# Mutating a nanobody against a RelE/ParE family toxin

The target was a bacterial type II toxin-antitoxin system RelE/ParE family toxin, or one domain of it: MFCIFTAQAETDLESIADYIALDNPARALSFVQEIRERCRHIAHAPRGYPLAPEYGEDIRKLPFGNYLILYTLQADDIVILHIPHSARDLPVHS

The starting nanobody, numbered sequentially along its chain: QVQLVESGGGLVQAGGSLRLSCAASGSTVSTYSIGWYRQAPGKQRELVAAIFRRGLILYADSVKGRFTLSRDNAKNTVYLQMNSLKPEDTAVYYCNVITESEYWGQGTQVTVSS

This is the structural model for those sequences.
Amino acid sequence: MFCIFTAQAETDLESIADYIALDNPARALSFVQEIRERCRHIAHAPRGYPLAPEYGEDIRKLPFGNYLILYTLQADDIVILHIPHSARDLPVHS
Amino acid sequence: QVQLVESGGGLVQAGGSLRLSCAASGSTVSTYSIGWYRQAPGKQRELVAAIFRRGLILYADSVKGRFTLSRDNAKNTVYLQMNSLKPEDTAVYYCNVITESEYWGQGTQVTVSS
Repeated sequence: MFCIFTAQAETDLESIADYIALDNPARALSFVQEIRERCRHIAHAPRGYPLAPEYGEDIRKLPFGNYLILYTLQADDIVILHIPHSARDLPVHS
Repeated sequence: QVQLVESGGGLVQAGGSLRLSCAASGSTVSTYSIGWYRQAPGKQRELVAAIFRRGLILYADSVKGRFTLSRDNAKNTVYLQMNSLKPEDTAVYYCNVITESEYWGQGTQVTVSS
């Protein structure tokens, strides 16, 4: 089972690095690698994380720090769709 | 997709200099944050220097003042200028996008003799 980052998810990682690097460049590097490592561990329990219908059908969410890792399952692969910041990038709530 | 190729390694005497190149193709290098890493035999891979896409540069404490990272957008290349080399700088050097953790190139060998 492979963990595949979409183009949007790759862009999100670069944006996370840019944001953290404003104050702590070393932490920017370590944090994006920690996100990658957490995403690889989804394979141990691909359906073990909650569905997130506010983000779309068959999307699951995995919290990591102040971010949400949004993914779906496609055949034998884990597809990382978006990594929004929980305070800045969340969809509008009622 | 960006492809990165390392070059410029070799054998050099202590106190000498080398310039490593990280040549990008398939995409513009300035849209990525690029790091140089090194791995000595029996040791874990470690960060040497990184240039963020907005231009901020970070150096490991062990190389600060001796190594200079730069980006040449016209040549689509990131350079690591290594001066005052020491035997403990001997390693295989890799460049990669800082958000990448799984796929690595062949690297370029740097060997510093005393």

All structures and binding effects here are model predictions, and experiments might show something different.

## E100N

With E100N in CDR3, the binder was predicted to grip the target better. The starting design could not be placed on the toxin with confidence, whereas the mutant could, with N100 just grazing target R36. So light a contact explains little, and removing the negative charge may have mattered more. This mutant became the current lead.

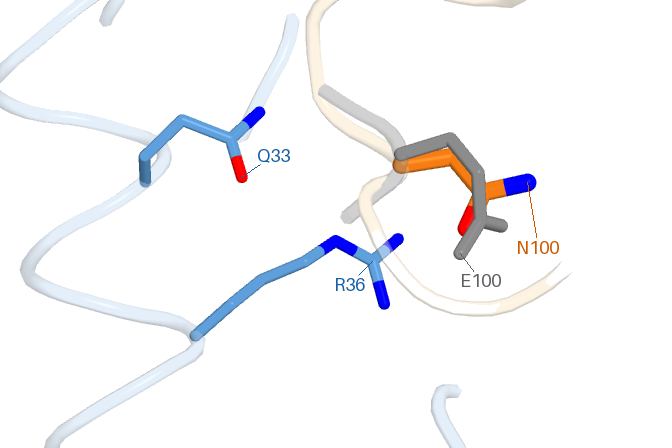
Binder mutation E100N near target Q33 and R36, with the old side chain in gray, the new one in orange and target residues in blue. Dashes in these pictures mark polar contacts in a single prediction; the discussion ignores those that don't recur across predictions.

## L58V

When L58V was applied in CDR2, predicted binding went down. L58 had rested against target P25, but the valine mutant had no reliable docked position. Valine is a carbon shorter and may not have reached the proline ring. L58 stayed.

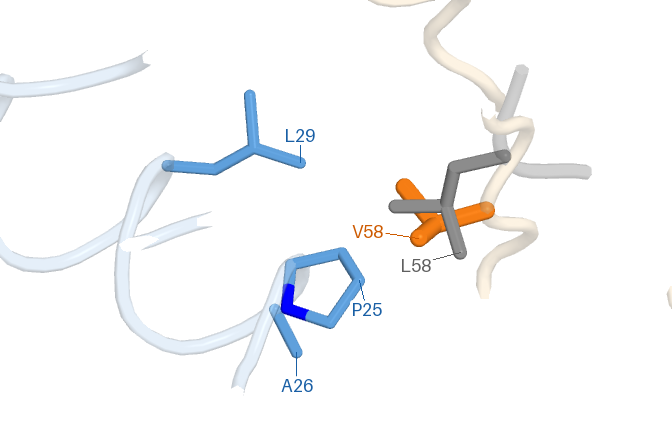
Binder mutation L58V, with target P25, A26 and L29.

## S101L

Against the current lead, the CDR3 mutant S101L won on predicted affinity. Serine had formed a hydrogen bond with target R40, while leucine lay against target Q33 instead. An exposed hydrogen bond competes with water, so nonpolar packing along the glutamine may have been worth more. S101L was carried forward.

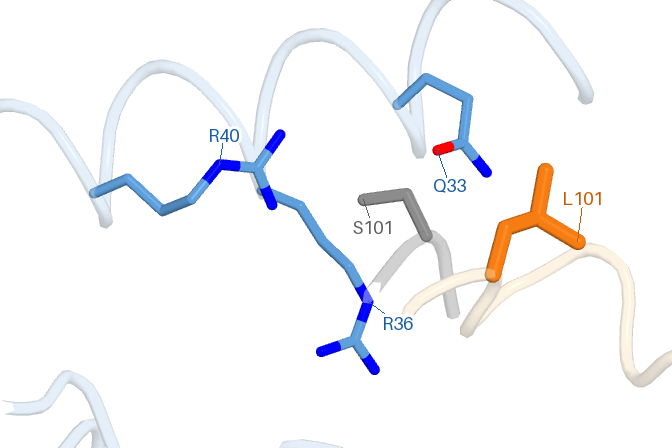
Binder mutation S101L, with target Q33, R36 and R40.

## I98L

As for I98L in CDR3, the binder ended up with weaker predicted binding. Both side chains met target L29, but the backbone hydrogen bond from binder position 98 to target Q33 disappeared. Isoleucine branches closer to the main chain and may have held the loop in a more suitable shape. I98 was retained.

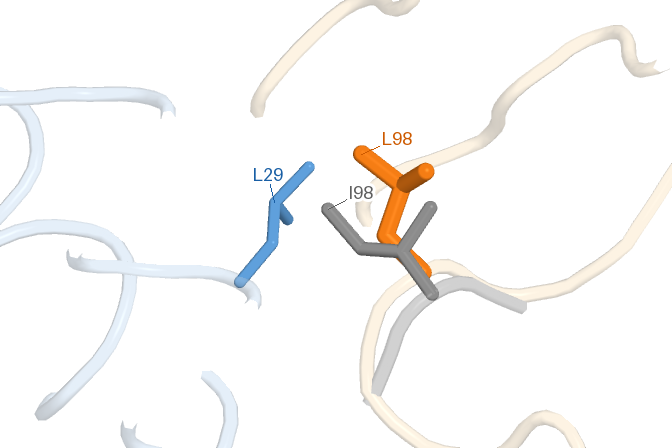
Binder mutation I98L, with target L29.

## L56F

The L56F substitution in CDR2 reduced predicted affinity for the target. Leucine had touched target A21 and P25, whereas phenylalanine kept only P25. The flat ring seemed to fit this patch less well, and a new salt bridge between binder R53 and target E14 did not compensate. The current lead was unchanged.

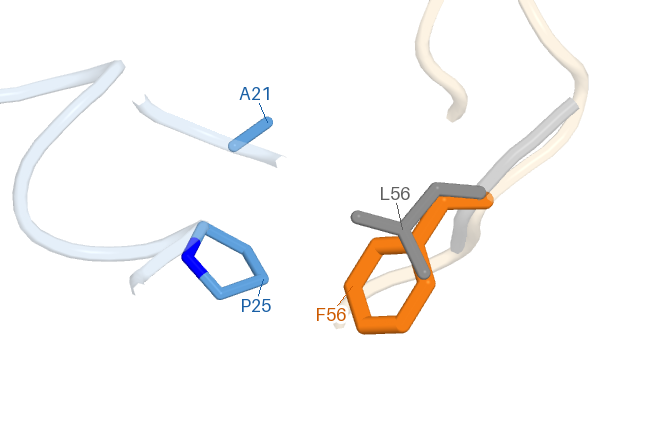
Binder mutation L56F, with target A21 and P25.

## L56I

The predicted effect of L56I on binding was favorable. Isoleucine kept leucine's contacts with target A21 and P25 and also reached target L22. Since the two side chains are the same size, and the larger phenylalanine had fared worse, shape probably mattered more than bulk. L56I joined E100N and S101L in the current lead.

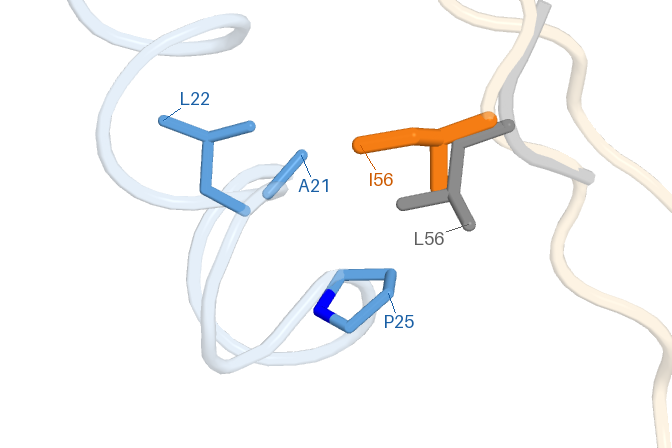
Binder mutation L56I, with target A21, L22 and P25.

## F52Y

With F52Y in CDR2, the binder gripped the target less well in the prediction. F52 had nestled against a nonpolar patch formed by target A17, A21, P25, A28 and L29. Tyrosine added a hydrogen bond to the backbone of P25 but lost L29, suggesting that accommodating the hydroxyl cost more than the bond returned. The mutation was dropped.

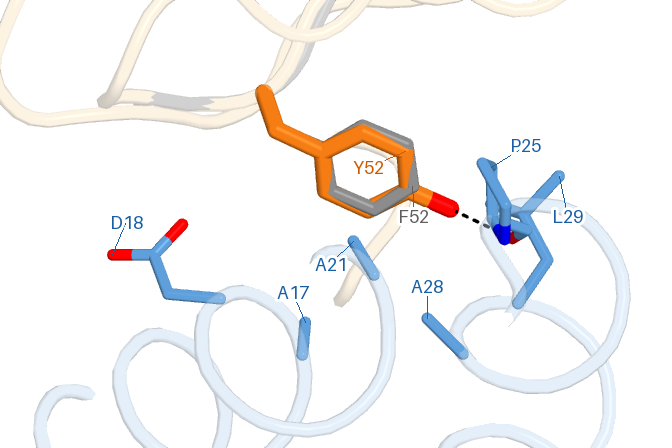
Binder mutation F52Y, with target A17, A21, P25, A28 and L29.

## F52L

When F52L was applied, predicted binding fell sharply, and the complex could no longer be modelled with confidence. Leucine is hydrophobic too, but it was probably too small to cover the surface that phenylalanine spanned from target A17 to L29. F52 remained.

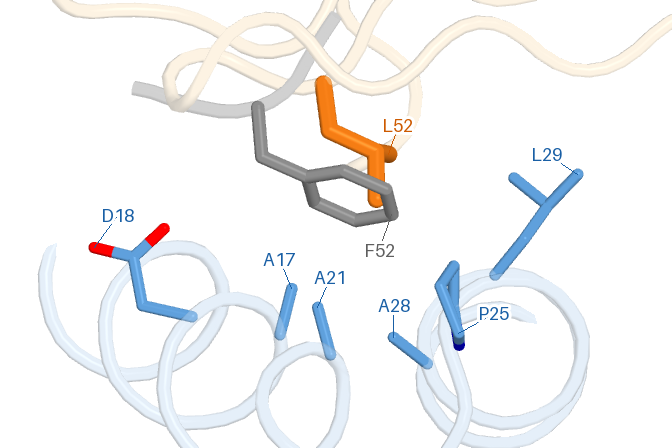
Binder mutation F52L, with target A17, A21, P25, A28 and L29.

## F52W

Against the current lead, the F52W mutant lost heavily on predicted affinity. Tryptophan touched the same target residues as phenylalanine, and binder R53 gained a backbone hydrogen bond to target D18, so the contacts did not explain the loss. Taken together, the mutants at this position suggested a site closely matched to a plain phenyl ring, and F52 was kept.

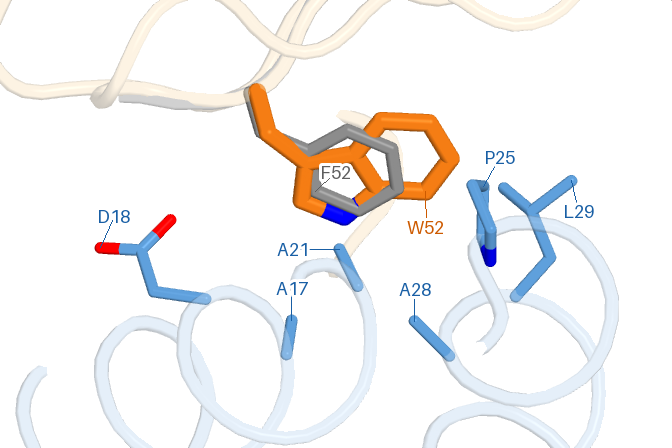
Binder mutation F52W, with target A17, D18, A21, P25, A28 and L29.

## S33R

As for S33R in CDR1, the binder was predicted to end up binding far worse. S33 had hydrogen-bonded to target E14 through both its backbone and its side chain, while the mutant had no dependable placement. Although arginine complements the charge of target E14 and D18, there may have been no room for it. The mutation was discarded.

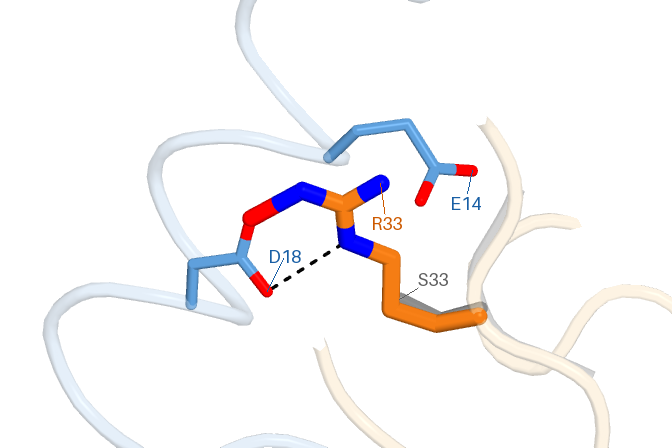
Binder mutation S33R, with target E14 and D18.

## L101R

The L101R substitution lowered predicted affinity. Arginine leaned on target Q33 just as leucine had, so the contacts offered no clear reason. One possibility was that a positive charge sat poorly near target R36 and R40. L101 stayed in the current lead.

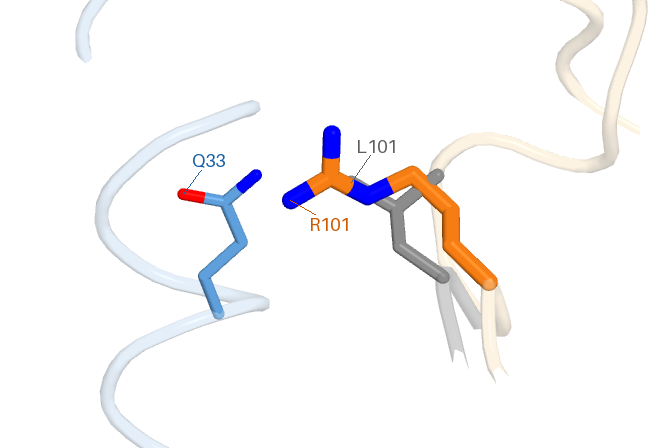
Binder mutation L101R, with target Q33.

## R54Q

The predicted effect of R54Q in CDR2 was roughly neutral. R54 had only brushed target D18 and L22, and glutamine settled against D18. The arginine's charge therefore appeared to contribute little, despite the nearby acid. With no clear gain, R54 was kept.

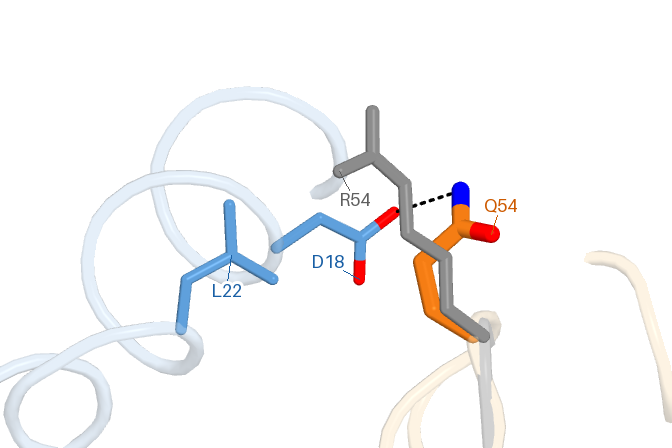
Binder mutation R54Q, with target D18 and L22.

## N100Q and L101T

With N100Q and L101T together, the binder was predicted to hold the target less tightly. In the current lead, N100 lay against target R36 and L101 against target Q33. Glutamine met target E10 instead, and threonine scarcely reached Q33. Binder E102 gained a salt bridge to target R40, which apparently did not offset these shifts. Neither mutation could be blamed alone, and both were dropped.

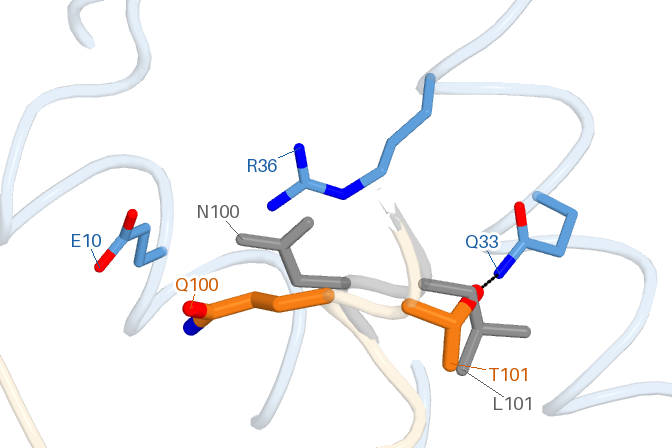
Binder mutations N100Q and L101T, with target E10, Q33 and R36.

## T99Y

When T99Y was applied in CDR3, predicted binding declined. T99 had fitted against target L13, E14 and V32, with a hydrogen bond to E14 and a backbone hydrogen bond to target R36. Tyrosine kept that packing and added target E10, but lost both bonds.

Elsewhere, binder I98 gained contact with target V32, while binder F52, I56 and N100 lost target L29, L22 and R36, respectively. The large ring probably shifted the binder's whole seating. T99 was retained.

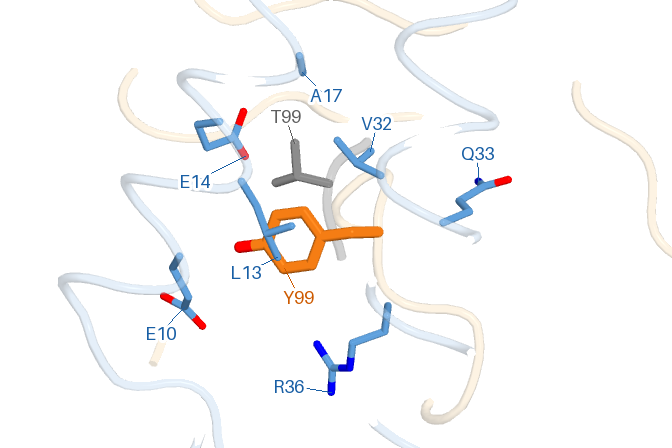
Binder mutation T99Y, with target E10, L13, E14, V32 and R36.

## S33P

Against the current lead, the S33P mutant lost by a wide margin on predicted affinity. Proline still touched target E14 but made neither of serine's hydrogen bonds, consistent with its lack of both a hydroxyl and a backbone NH. Binder F52 also lost target A17, and binder T99 lost target L13, so the disturbance seemed to spread to the other loops. S33 stayed.

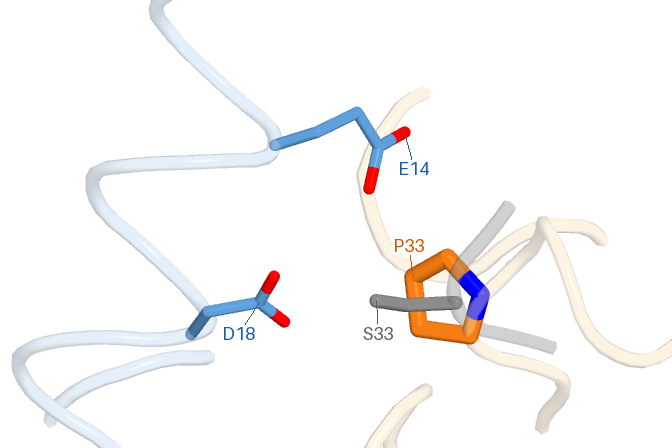
Binder mutation S33P, with target E14 and D18.

## S33Y

As for S33Y, the binder ended up with much weaker predicted binding. Tyrosine lay against target E14 and D18 and hydrogen-bonded to D18, and binder R53 gained a backbone hydrogen bond to D18 as well. However, both of serine's bonds to E14 vanished, along with binder T99's bond to it and R53's packing against it. As with arginine, bulk probably prevented a close approach to E14. The current lead was unchanged.

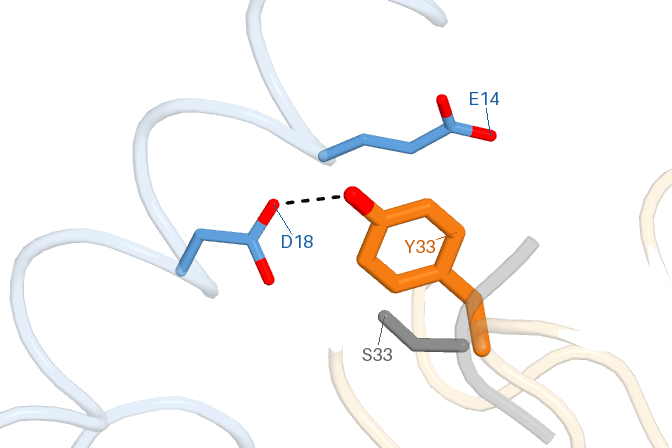
Binder mutation S33Y, with target E14 and D18.

## T31D and S33G

The paired CDR1 substitutions T31D and S33G enhanced predicted affinity. Binder D31, like T31, only skimmed target E14. G33 gave up serine's side-chain hydrogen bond to E14 but kept the backbone one. This suggested that the hydroxyl was dispensable and that position 33 mainly needed to be small, with its backbone free to bond. Neither mutation was tested alone, so the gain belonged to the pair, and both were carried forward.

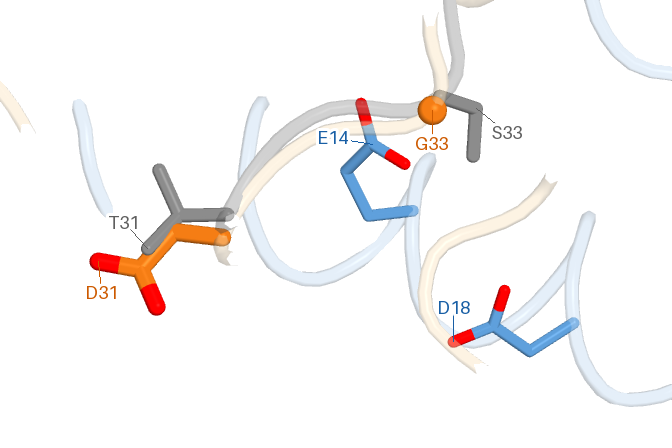
Binder mutations T31D and S33G, with target E14 and D18.

## The final design

The best design overall carried T31D, S33G, L56I, E100N and S101L. It was predicted to bind far better than the starting nanobody, with a confidently modelled interface.

Its sequence was: QVQLVESGGGLVQAGGSLRLSCAASGSTVSDYGIGWYRQAPGKQRELVAAIFRRGIILYADSVKGRFTLSRDNAKNTVYLQMNSLKPEDTAVYYCNVITNLEYWGQGTQVTVSS

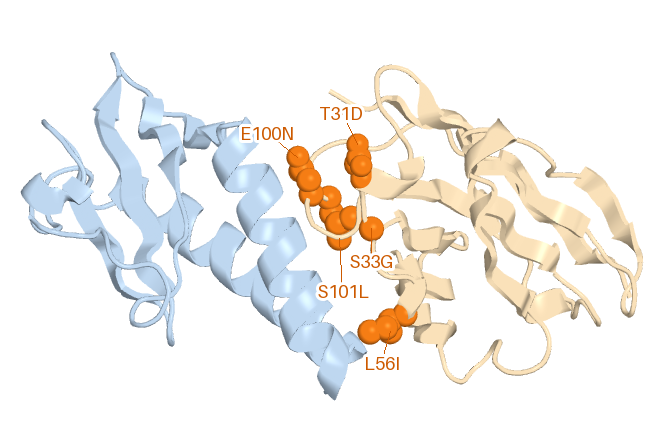
The final complex, with the target in pale blue, the binder in pale orange and side chains that differ from the start as orange spheres.

## What this target wants from a binder

The predictions favored nonpolar side chains of the right shape on the target's helical surface. Binder F52 covered target A17, A21, P25, A28 and L29, and smaller, larger and more polar replacements all fared worse. Around it, the preferred binder residues were I56 on target A21, L22 and P25, L58 on target P25 and A26, and I98 on target L29.

At target E14, the predictions favored compact hydrogen-bonding partners: the backbone of binder G33, introduced together with D31, and binder T99, which also packed against target L13 and V32 and bonded to target R36 through its backbone. Binder R53, never mutated, added a salt bridge to target D18 and a hydrogen bond to target S15, while neighboring position 54 accepted arginine or glutamine.

Further along CDR3, neutral N100 beside target R36 was preferred to glutamate. Leucine at binder position 101 did better than serine or arginine, although it was not among the final model's main contacts.

The changes to avoid were bulk or proline at binder position 33, aromatic rings at 56 and 99, a shorter side chain at 58, leucine at 98 and any of the tested replacements for F52. Mutants that gained a hydrogen bond or salt bridge while disturbing the existing fit were repeatedly predicted to bind worse.